Biochemist: The target is a bacterial RelE/StbE family addiction module toxin: MRFLYSKNAQKQFKKLDSAIQKRIKDYTQELQKLENPRKRGKALAGNLSGFWRYRVGDYRIICEIIDSELIIYAINITHRSRAYQ

The starting nanobody, numbered sequentially along its chain, is: QVQLQESGGGLVQAGGSLRLSCATSTHTSNSKAMAWFRQAPGKEREFVAVLSLIDGSTDYANSVKNRFTISRDNAKNTVYLQMNSLKPEDTAVYYCAASKSLYRASSVSGMDNWGQGTQVTVSS

Co-folded model of the target and the binder:
């Protein structure tokens, strides 16, 4: 599957230090090799129902998985202390 | 059941302001994004602005950036488009739309529901 970033997630990614950027890139490269990207991470509930969350260090990556297009679409990359409502 | 209803269109002089509204019925949809598109005569429908219902993030077409603002009234299930510094080039039918996915939420093909549109005419 391909791993893509929303415009918002790209902006968030650019603000991260280079060490966490590299860790995220390495992590997403491994995700793209999986036949089932849901073998890692965790399903979200509530208003985020239908979304998937991955963790890299202290950051959470919220994704929409679009099975019909074989895409993992990151919509949000935030520090876990700021991650929700 | 749930339908999108635009309002607030009209005639306005160049440099003026107008606020469009998009209301939904009380039935809650699975929408993840709300967007505004517009279509001028003889042109294709084009993206204007999008609001994520998930995290509140927004994005805009370059032609309207810094002049238009998309926002939401949590109490009324209403999404707005504040249009400032209007130009004759902004003349179009404006459509409210909703998507069940954030992927391609700035494209026509990514929308699942459409309103009927409201005319905005900006005179010179």
């Amino acid at each position: 599957m391909r791993f893509l970033y929303s415009k918002n997630a790209q902006k968030q990614f650019k603000k991260l230090d280079s060490a966490i950027q590299k860790r995220i890139k390495d992590y997403t490269q491994e995700l793209q090799k999986l036949e089932n990207p849901r073998k890692r991470g965790k399903a979200l509930a509530g208003n985020l129902s239908g979304f998937w969350r991955y963790r890299v260090g202290d950051y959470r990556i919220i994704c929409e998985i679009i099975d019909s297009e074989l895409i993992i679409y990151a919509i949000n990359i935030t520090h876990r202390s700021r991650a929700y409502q | 059941q749930v339908q999108l209803q635009e309002s607030g269109g009209g005639l306005v002089q160049a440099g003026g302001s107008l606020r469009l509204s998009c209301a939904t019925s009380t039935h809650t949809s699975n929408s993840k994004a709300m967007a505004w598109f517009r279509q001028a005569p003889g042109k294709e429908r084009e993206f204007v602005a999008v609001l994520s219902l998930i995290d509140g993030s927004t994005d805009y077409a370059n032609s309207v950036k810094n002049r238009f603002t998309i926002s939401r009234d949590n109490a009324k299930n209403t999404v707005y488009l504040q249009m400032n510094s209007l130009k004759p080039e902004d003349t179009a039918v404006y459509y409210c739309a909703a998507s069940k996915s954030l992927y391609r939420a700035s494209s026509v093909s990514g929308m699942d529901n459409w309103g009927q549109g409201t005319q905005v005419t900006v005179s010179s």

Structural biologist: All structures and binding outcomes here are computed predictions, not measurements.

Biochemist: In the binder's CDR3, S101 hydrogen-bonds to target E64, L102 rests against target F51 and I75, and R104 pairs with target E69. Should we expect S101R/L102Y/R104L to improve binding?

Structural biologist: No, expect a steep decline. No reliable binding pose emerges, and the blame can't be assigned to one mutation.

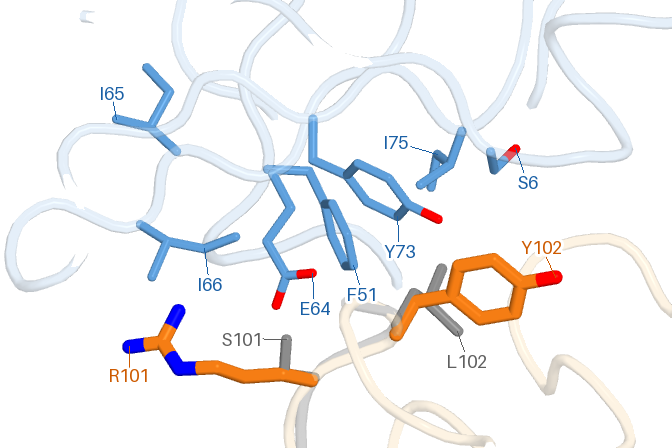
L102Y and S101R near target F51, E64 and I75, with old side chains gray, new ones orange and target residues blue. Each close-up shows one of several predicted models, with close polar atoms joined by dashes; the text follows the consensus of the predictions, so the two can differ.

Biochemist: CDR2's S57 touches target N8. True or false: S57D binds about as well as the starting design?

Structural biologist: True, in the prediction. Aspartate only grazes N8, apparently adding nothing useful.

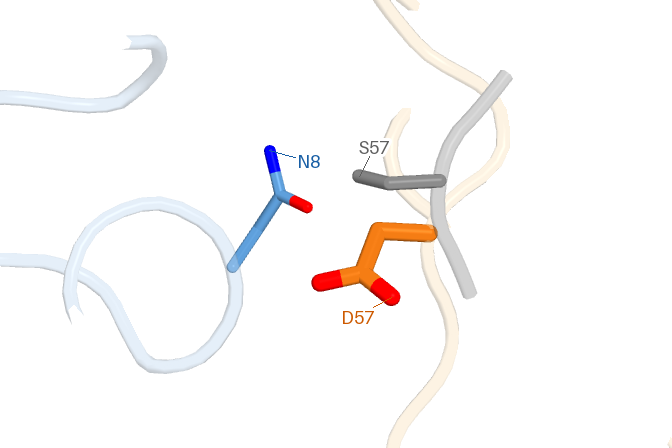
S57D beside target N8.

Biochemist: CDR1's N30 has no steady contact, while S101 and L102 engage target E64, F51 and I75. Does N30S/S101Y/L102Y improve or worsen binding?

Structural biologist: It is predicted to worsen it greatly, leaving no convincing pose. The tyrosines may crowd CDR3, though neither is tested alone.

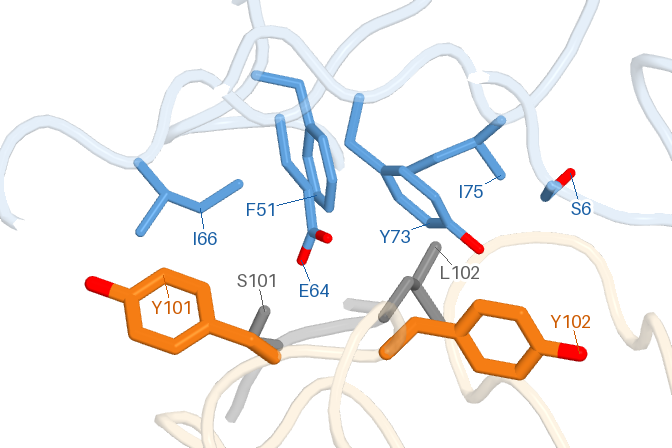
L102Y and S101Y near target F51, E64 and I75.

Biochemist: CDR3's V108 makes no lasting target contact. Would V108T help?

Structural biologist: No, expect no meaningful change. Threonine doesn't engage the target either.

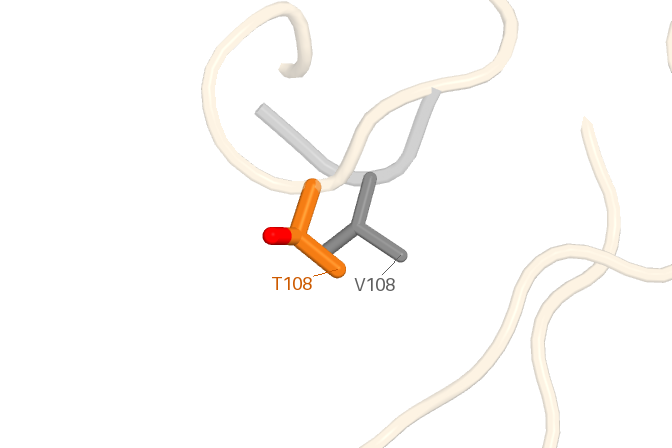
V108T, with no target residue close enough to draw.

Biochemist: CDR2's I54 leans on target F51. Is it true that I54T leaves binding about the same?

Structural biologist: False; predicted binding is far worse, without a dependable pose. Threonine is probably too small and polar to cover that aromatic ring.

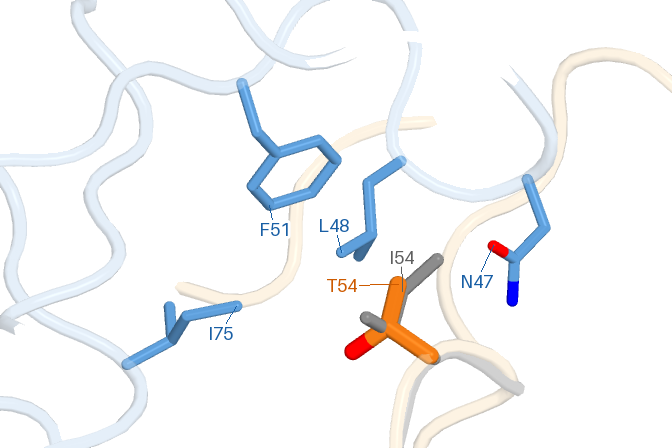
I54T laid onto the earlier pose, near target L48, F51 and I75.

Biochemist: Binder L102 covers target F51 and I75, and its backbone hydrogen-bonds to E64. Does L102S help or hurt?

Structural biologist: It hurts badly in the prediction, and the binder can't be placed confidently. Serine likely leaves that hydrophobic patch uncovered.

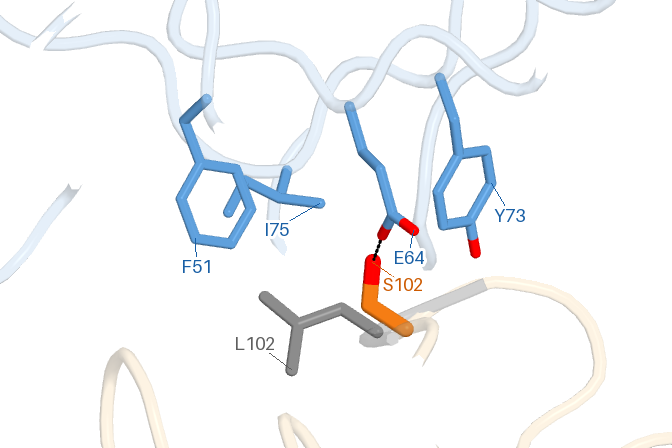
L102S near target F51, E64 and I75.

Biochemist: If we introduce S57Y, where the binder's serine touches target N8, should we expect improvement?

Structural biologist: Yes, improvement is expected, making this the best design so far. Tyrosine also lies against N8, perhaps with more surface. The gain comes despite binder R104 losing its salt bridge to target E69 in this model.

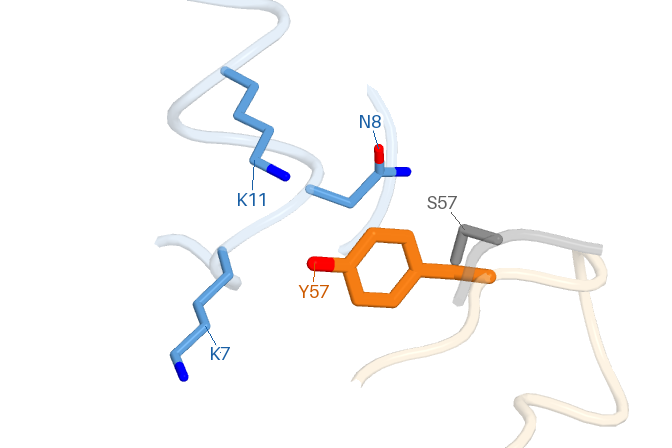
S57Y near target K7, N8 and K11.

Biochemist: CDR2's D55 only brushes target N8, I75 and N76. True or false: adding D55W makes little difference?

Structural biologist: False; it is predicted to bind better, so we keep it alongside S57Y. Tryptophan settles against target L48, I62, I75 and N76, probably burying hydrophobic surface that aspartate couldn't. Binder Y57 also gains hydrogen bonds to target N8 and N76, and binder K32 reaches target E64.

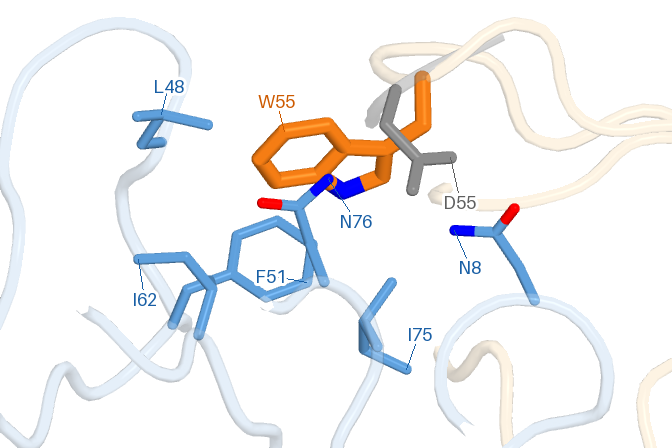
D55W among target L48, I62, I75 and N76.

Biochemist: With binder W55 on that patch, does W55Y improve or worsen binding?

Structural biologist: It worsens predicted binding. Tyrosine touches the same residues, but its smaller ring may fill the space less completely. Binder K32 also loses contact with target E64.

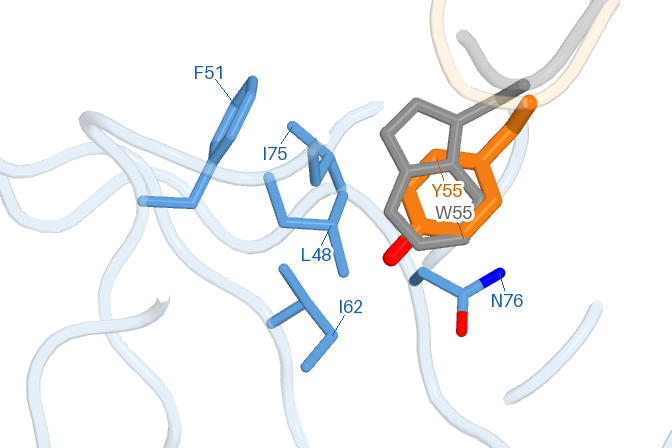
W55Y among target L48, I62, I75 and N76.

Biochemist: CDR3's Y103 lies across target I66, E69, I71 and Y73. Should Y103H improve things?

Structural biologist: No, expect a large decline. The residue keeps I66 and Y73 and makes a backbone hydrogen bond to target E64, but loses E69 and I71. Histidine may be too short to span this surface.

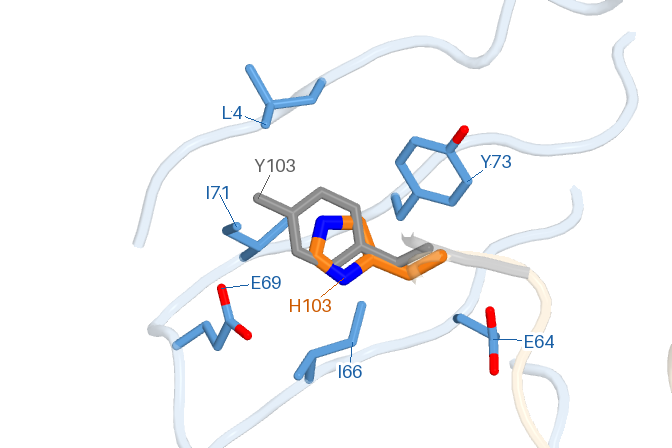
Y103H near target I66, E69, I71 and Y73.

Biochemist: Binder L102 sits on target F51 and I75. Suppose I claim that L102R matches the best design so far?

Structural biologist: False; its computed binding is far worse. Arginine retains I75 and the backbone bond to target E64 but loses F51, although binder W55 picks up target Y84. A charge probably suits this hydrophobic spot poorly.

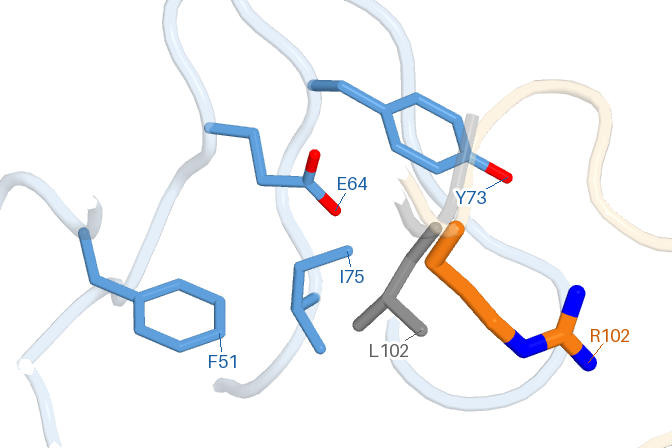
L102R near target F51, E64 and I75.

Biochemist: Binder S101 hydrogen-bonds to target E64. Is S101N better or worse?

Structural biologist: Worse, by prediction. Asparagine merely skims target E64 and I66, and neighboring contacts rearrange. Its longer side chain seems unable to reproduce serine's hydrogen bond.

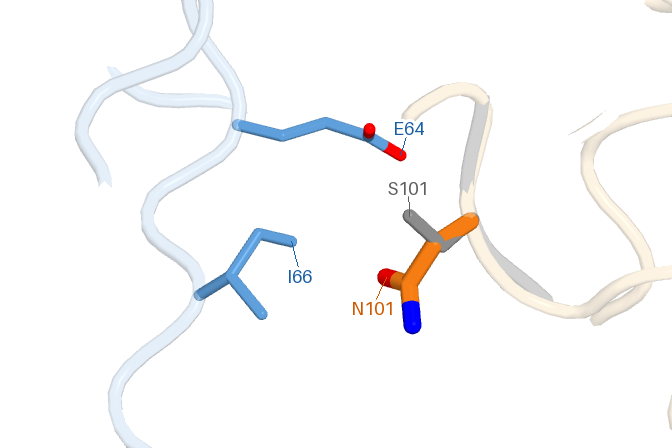
S101N beside target E64 and I66.

Biochemist: Binder Y57 bonds to target N8 and N76, L102 covers target F51 and I75, and R104 can pair with target E69. Would Y57R/L102Y/R104L be an improvement?

Structural biologist: No, expect a severe drop. There is no trustworthy pose, so contacts can't tell us which mutation matters.

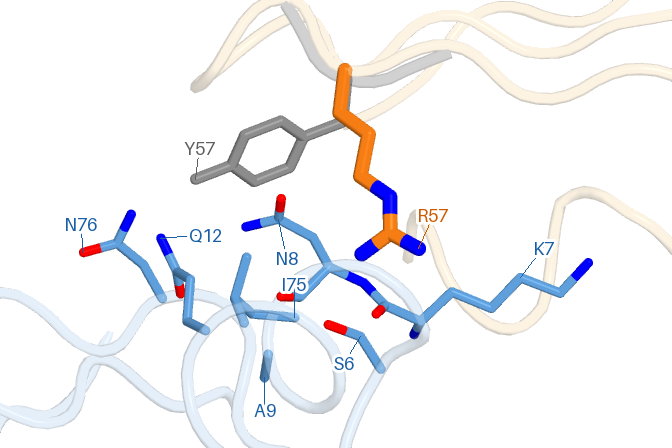
Y57R laid onto the earlier pose, near target N8, Q12 and N76.

Biochemist: W55D/L102Y/R104P changes those same CDR3 residues, plus the tryptophan on target L48, I62, I75 and N76. About equal binding, true or false?

Structural biologist: False; it is modelled as far worse, with no settled pose. Reversing D55W probably contributes, and proline may distort the loop. Every design with L102Y has fared badly, but always alongside other mutations.

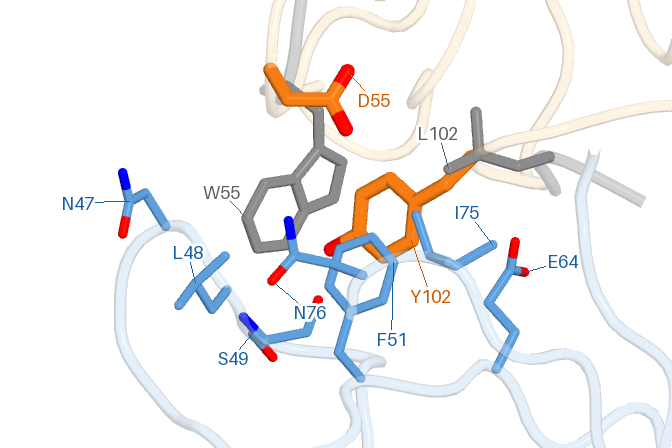
W55D and L102Y laid onto the earlier pose, near target L48, F51 and I75.

Biochemist: Does Y57Q/S101N/R104Y help or hurt? The old residues engage target N8 and N76, E64, and E69, respectively.

Structural biologist: It is predicted to hurt. Binder Y104 touches target I66 and hydrogen-bonds to S68 and E69. However, binder Q57 only rests on target N8, without tyrosine's hydrogen bonds, and N101 loses the bond to target E64. Those losses plausibly outweigh the gains.

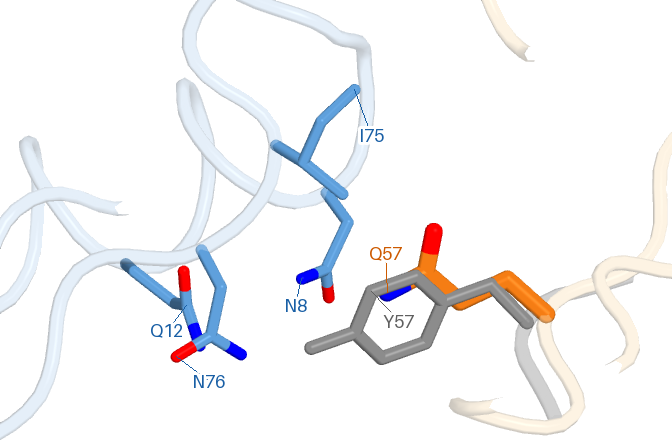
Y57Q near target N8, Q12 and N76.

Biochemist: CDR2's D59 forms a salt bridge with target K7. Should we expect a gain from D59N?

Structural biologist: No, expect a decline. The salt bridge becomes a hydrogen bond, and binder I54 loses contact with target F51. Since asparagine is similar in size, the charge probably matters.

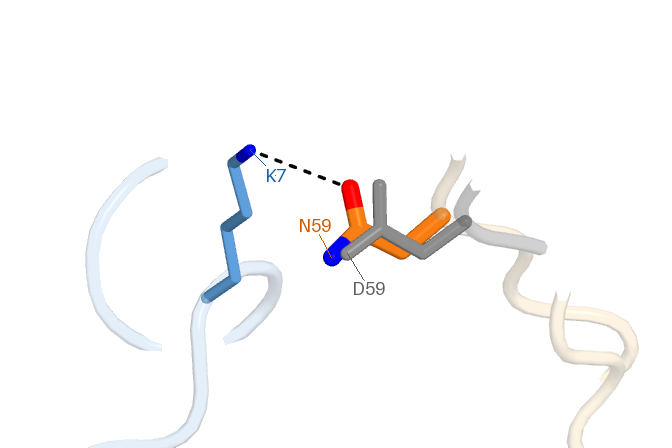
D59N beside target K7.

Biochemist: Binder L102 covers target F51 and I75, Y103 spans target I66, E69, I71 and Y73, and R104 can pair with E69. True or false: L102I/Y103R/R104Q binds about like the best design so far?

Structural biologist: False; it is predicted to bind better, and all three mutations carry forward. Isoleucine preserves leucine's contacts. Binder R103 stretches over target I66, I71 and Y73, forms a salt bridge with E69 and bonds to E64 through its backbone. Binder Q104 hydrogen-bonds to E69 too. The loop may fit better overall, but no single mutation can take the credit.

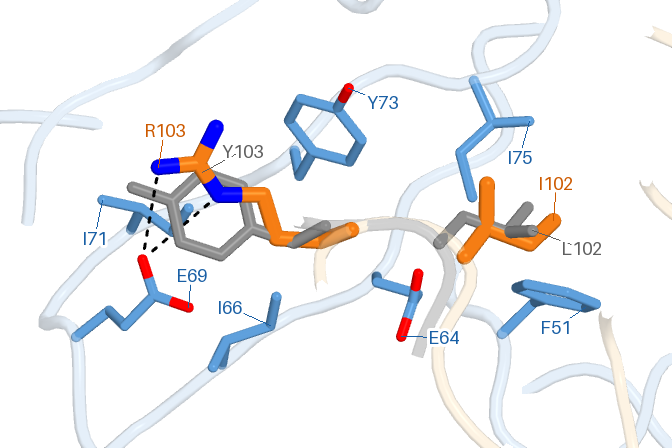
Y103R and L102I near target F51, I66, E69, Y73 and I75.

Biochemist: With binder R103 spanning that surface and pairing with target E69, does reverting it by R103Y improve or worsen binding?

Structural biologist: Neither; the prediction looks neutral, so arginine stays. Tyrosine keeps target E64, I66, I71 and Y73, while the salt bridge and binder Q104's bond to E69 disappear. Those bonds therefore seem dispensable, and the preceding gain probably owes more to L102I, R104Q or both.

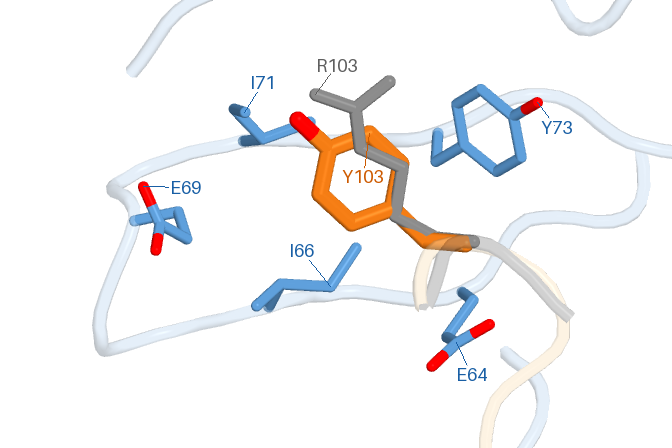
R103Y near target I66, E69, I71 and Y73.

Biochemist: CDR1's K32 touches target F51 and hydrogen-bonds to the backbone of S49. Should K32W improve the binder?

Structural biologist: No, expect weaker binding. Tryptophan contacts target G50, F51 and E64, but that apparently doesn't compensate for the lost hydrogen bond.

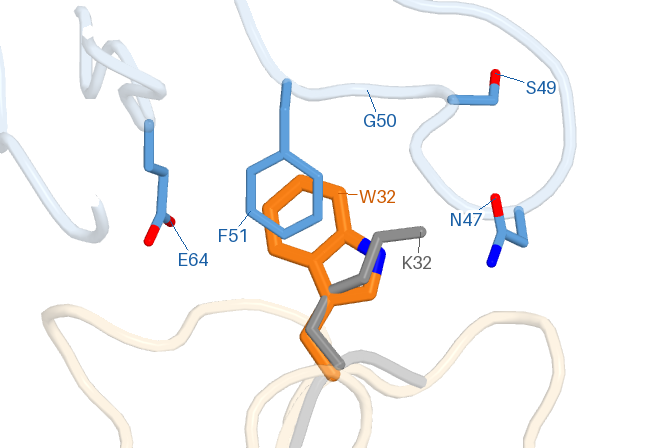
K32W near target S49, G50, F51 and E64.

Biochemist: Which design is best overall?

Structural biologist: D55W/S57Y/L102I/Y103R/R104Q, which has a confidently modelled interface and is predicted to bind far better than the start: QVQLQESGGGLVQAGGSLRLSCATSTHTSNSKAMAWFRQAPGKEREFVAVLSLIWGYTDYANSVKNRFTISRDNAKNTVYLQMNSLKPEDTAVYYCAASKSIRQASSVSGMDNWGQGTQVTVSS

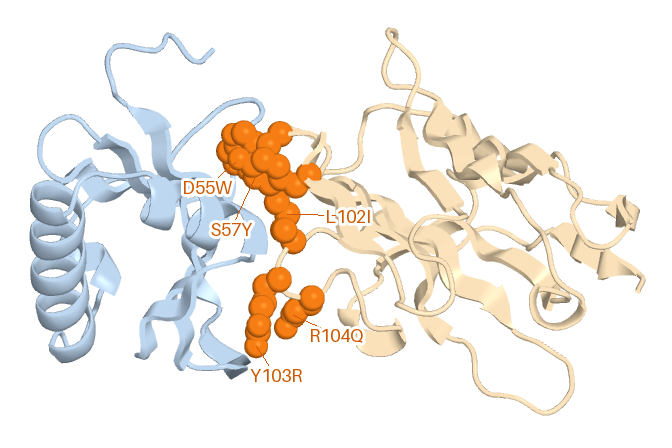
The final complex, with the target pale blue, the binder pale orange and the mutated side chains as orange spheres.

Biochemist: What does this target want from a binder?

Structural biologist: The predictions favor covering the hydrophobic surface around target L48, F51, I62 and I75. On the binder, that means isoleucine at 54, tryptophan at 55, and isoleucine or leucine at 102. Position 103 does best with a long side chain, arginine or tyrosine, across target I66, I71 and Y73.

Around that core, they favor binder Y57 against target N8 and N76, K32 bonded to the target's S49 backbone, negatively charged D59 opposite target K7, and small S101 bonded to target E64. Position 104 accepts glutamine, though its own contribution is unresolved.

They argue against threonine at binder position 54, smaller residues at 55, serine or arginine at 102 (and possibly tyrosine), histidine at 103, and giving up the polar pairings at 32, 59 and 101.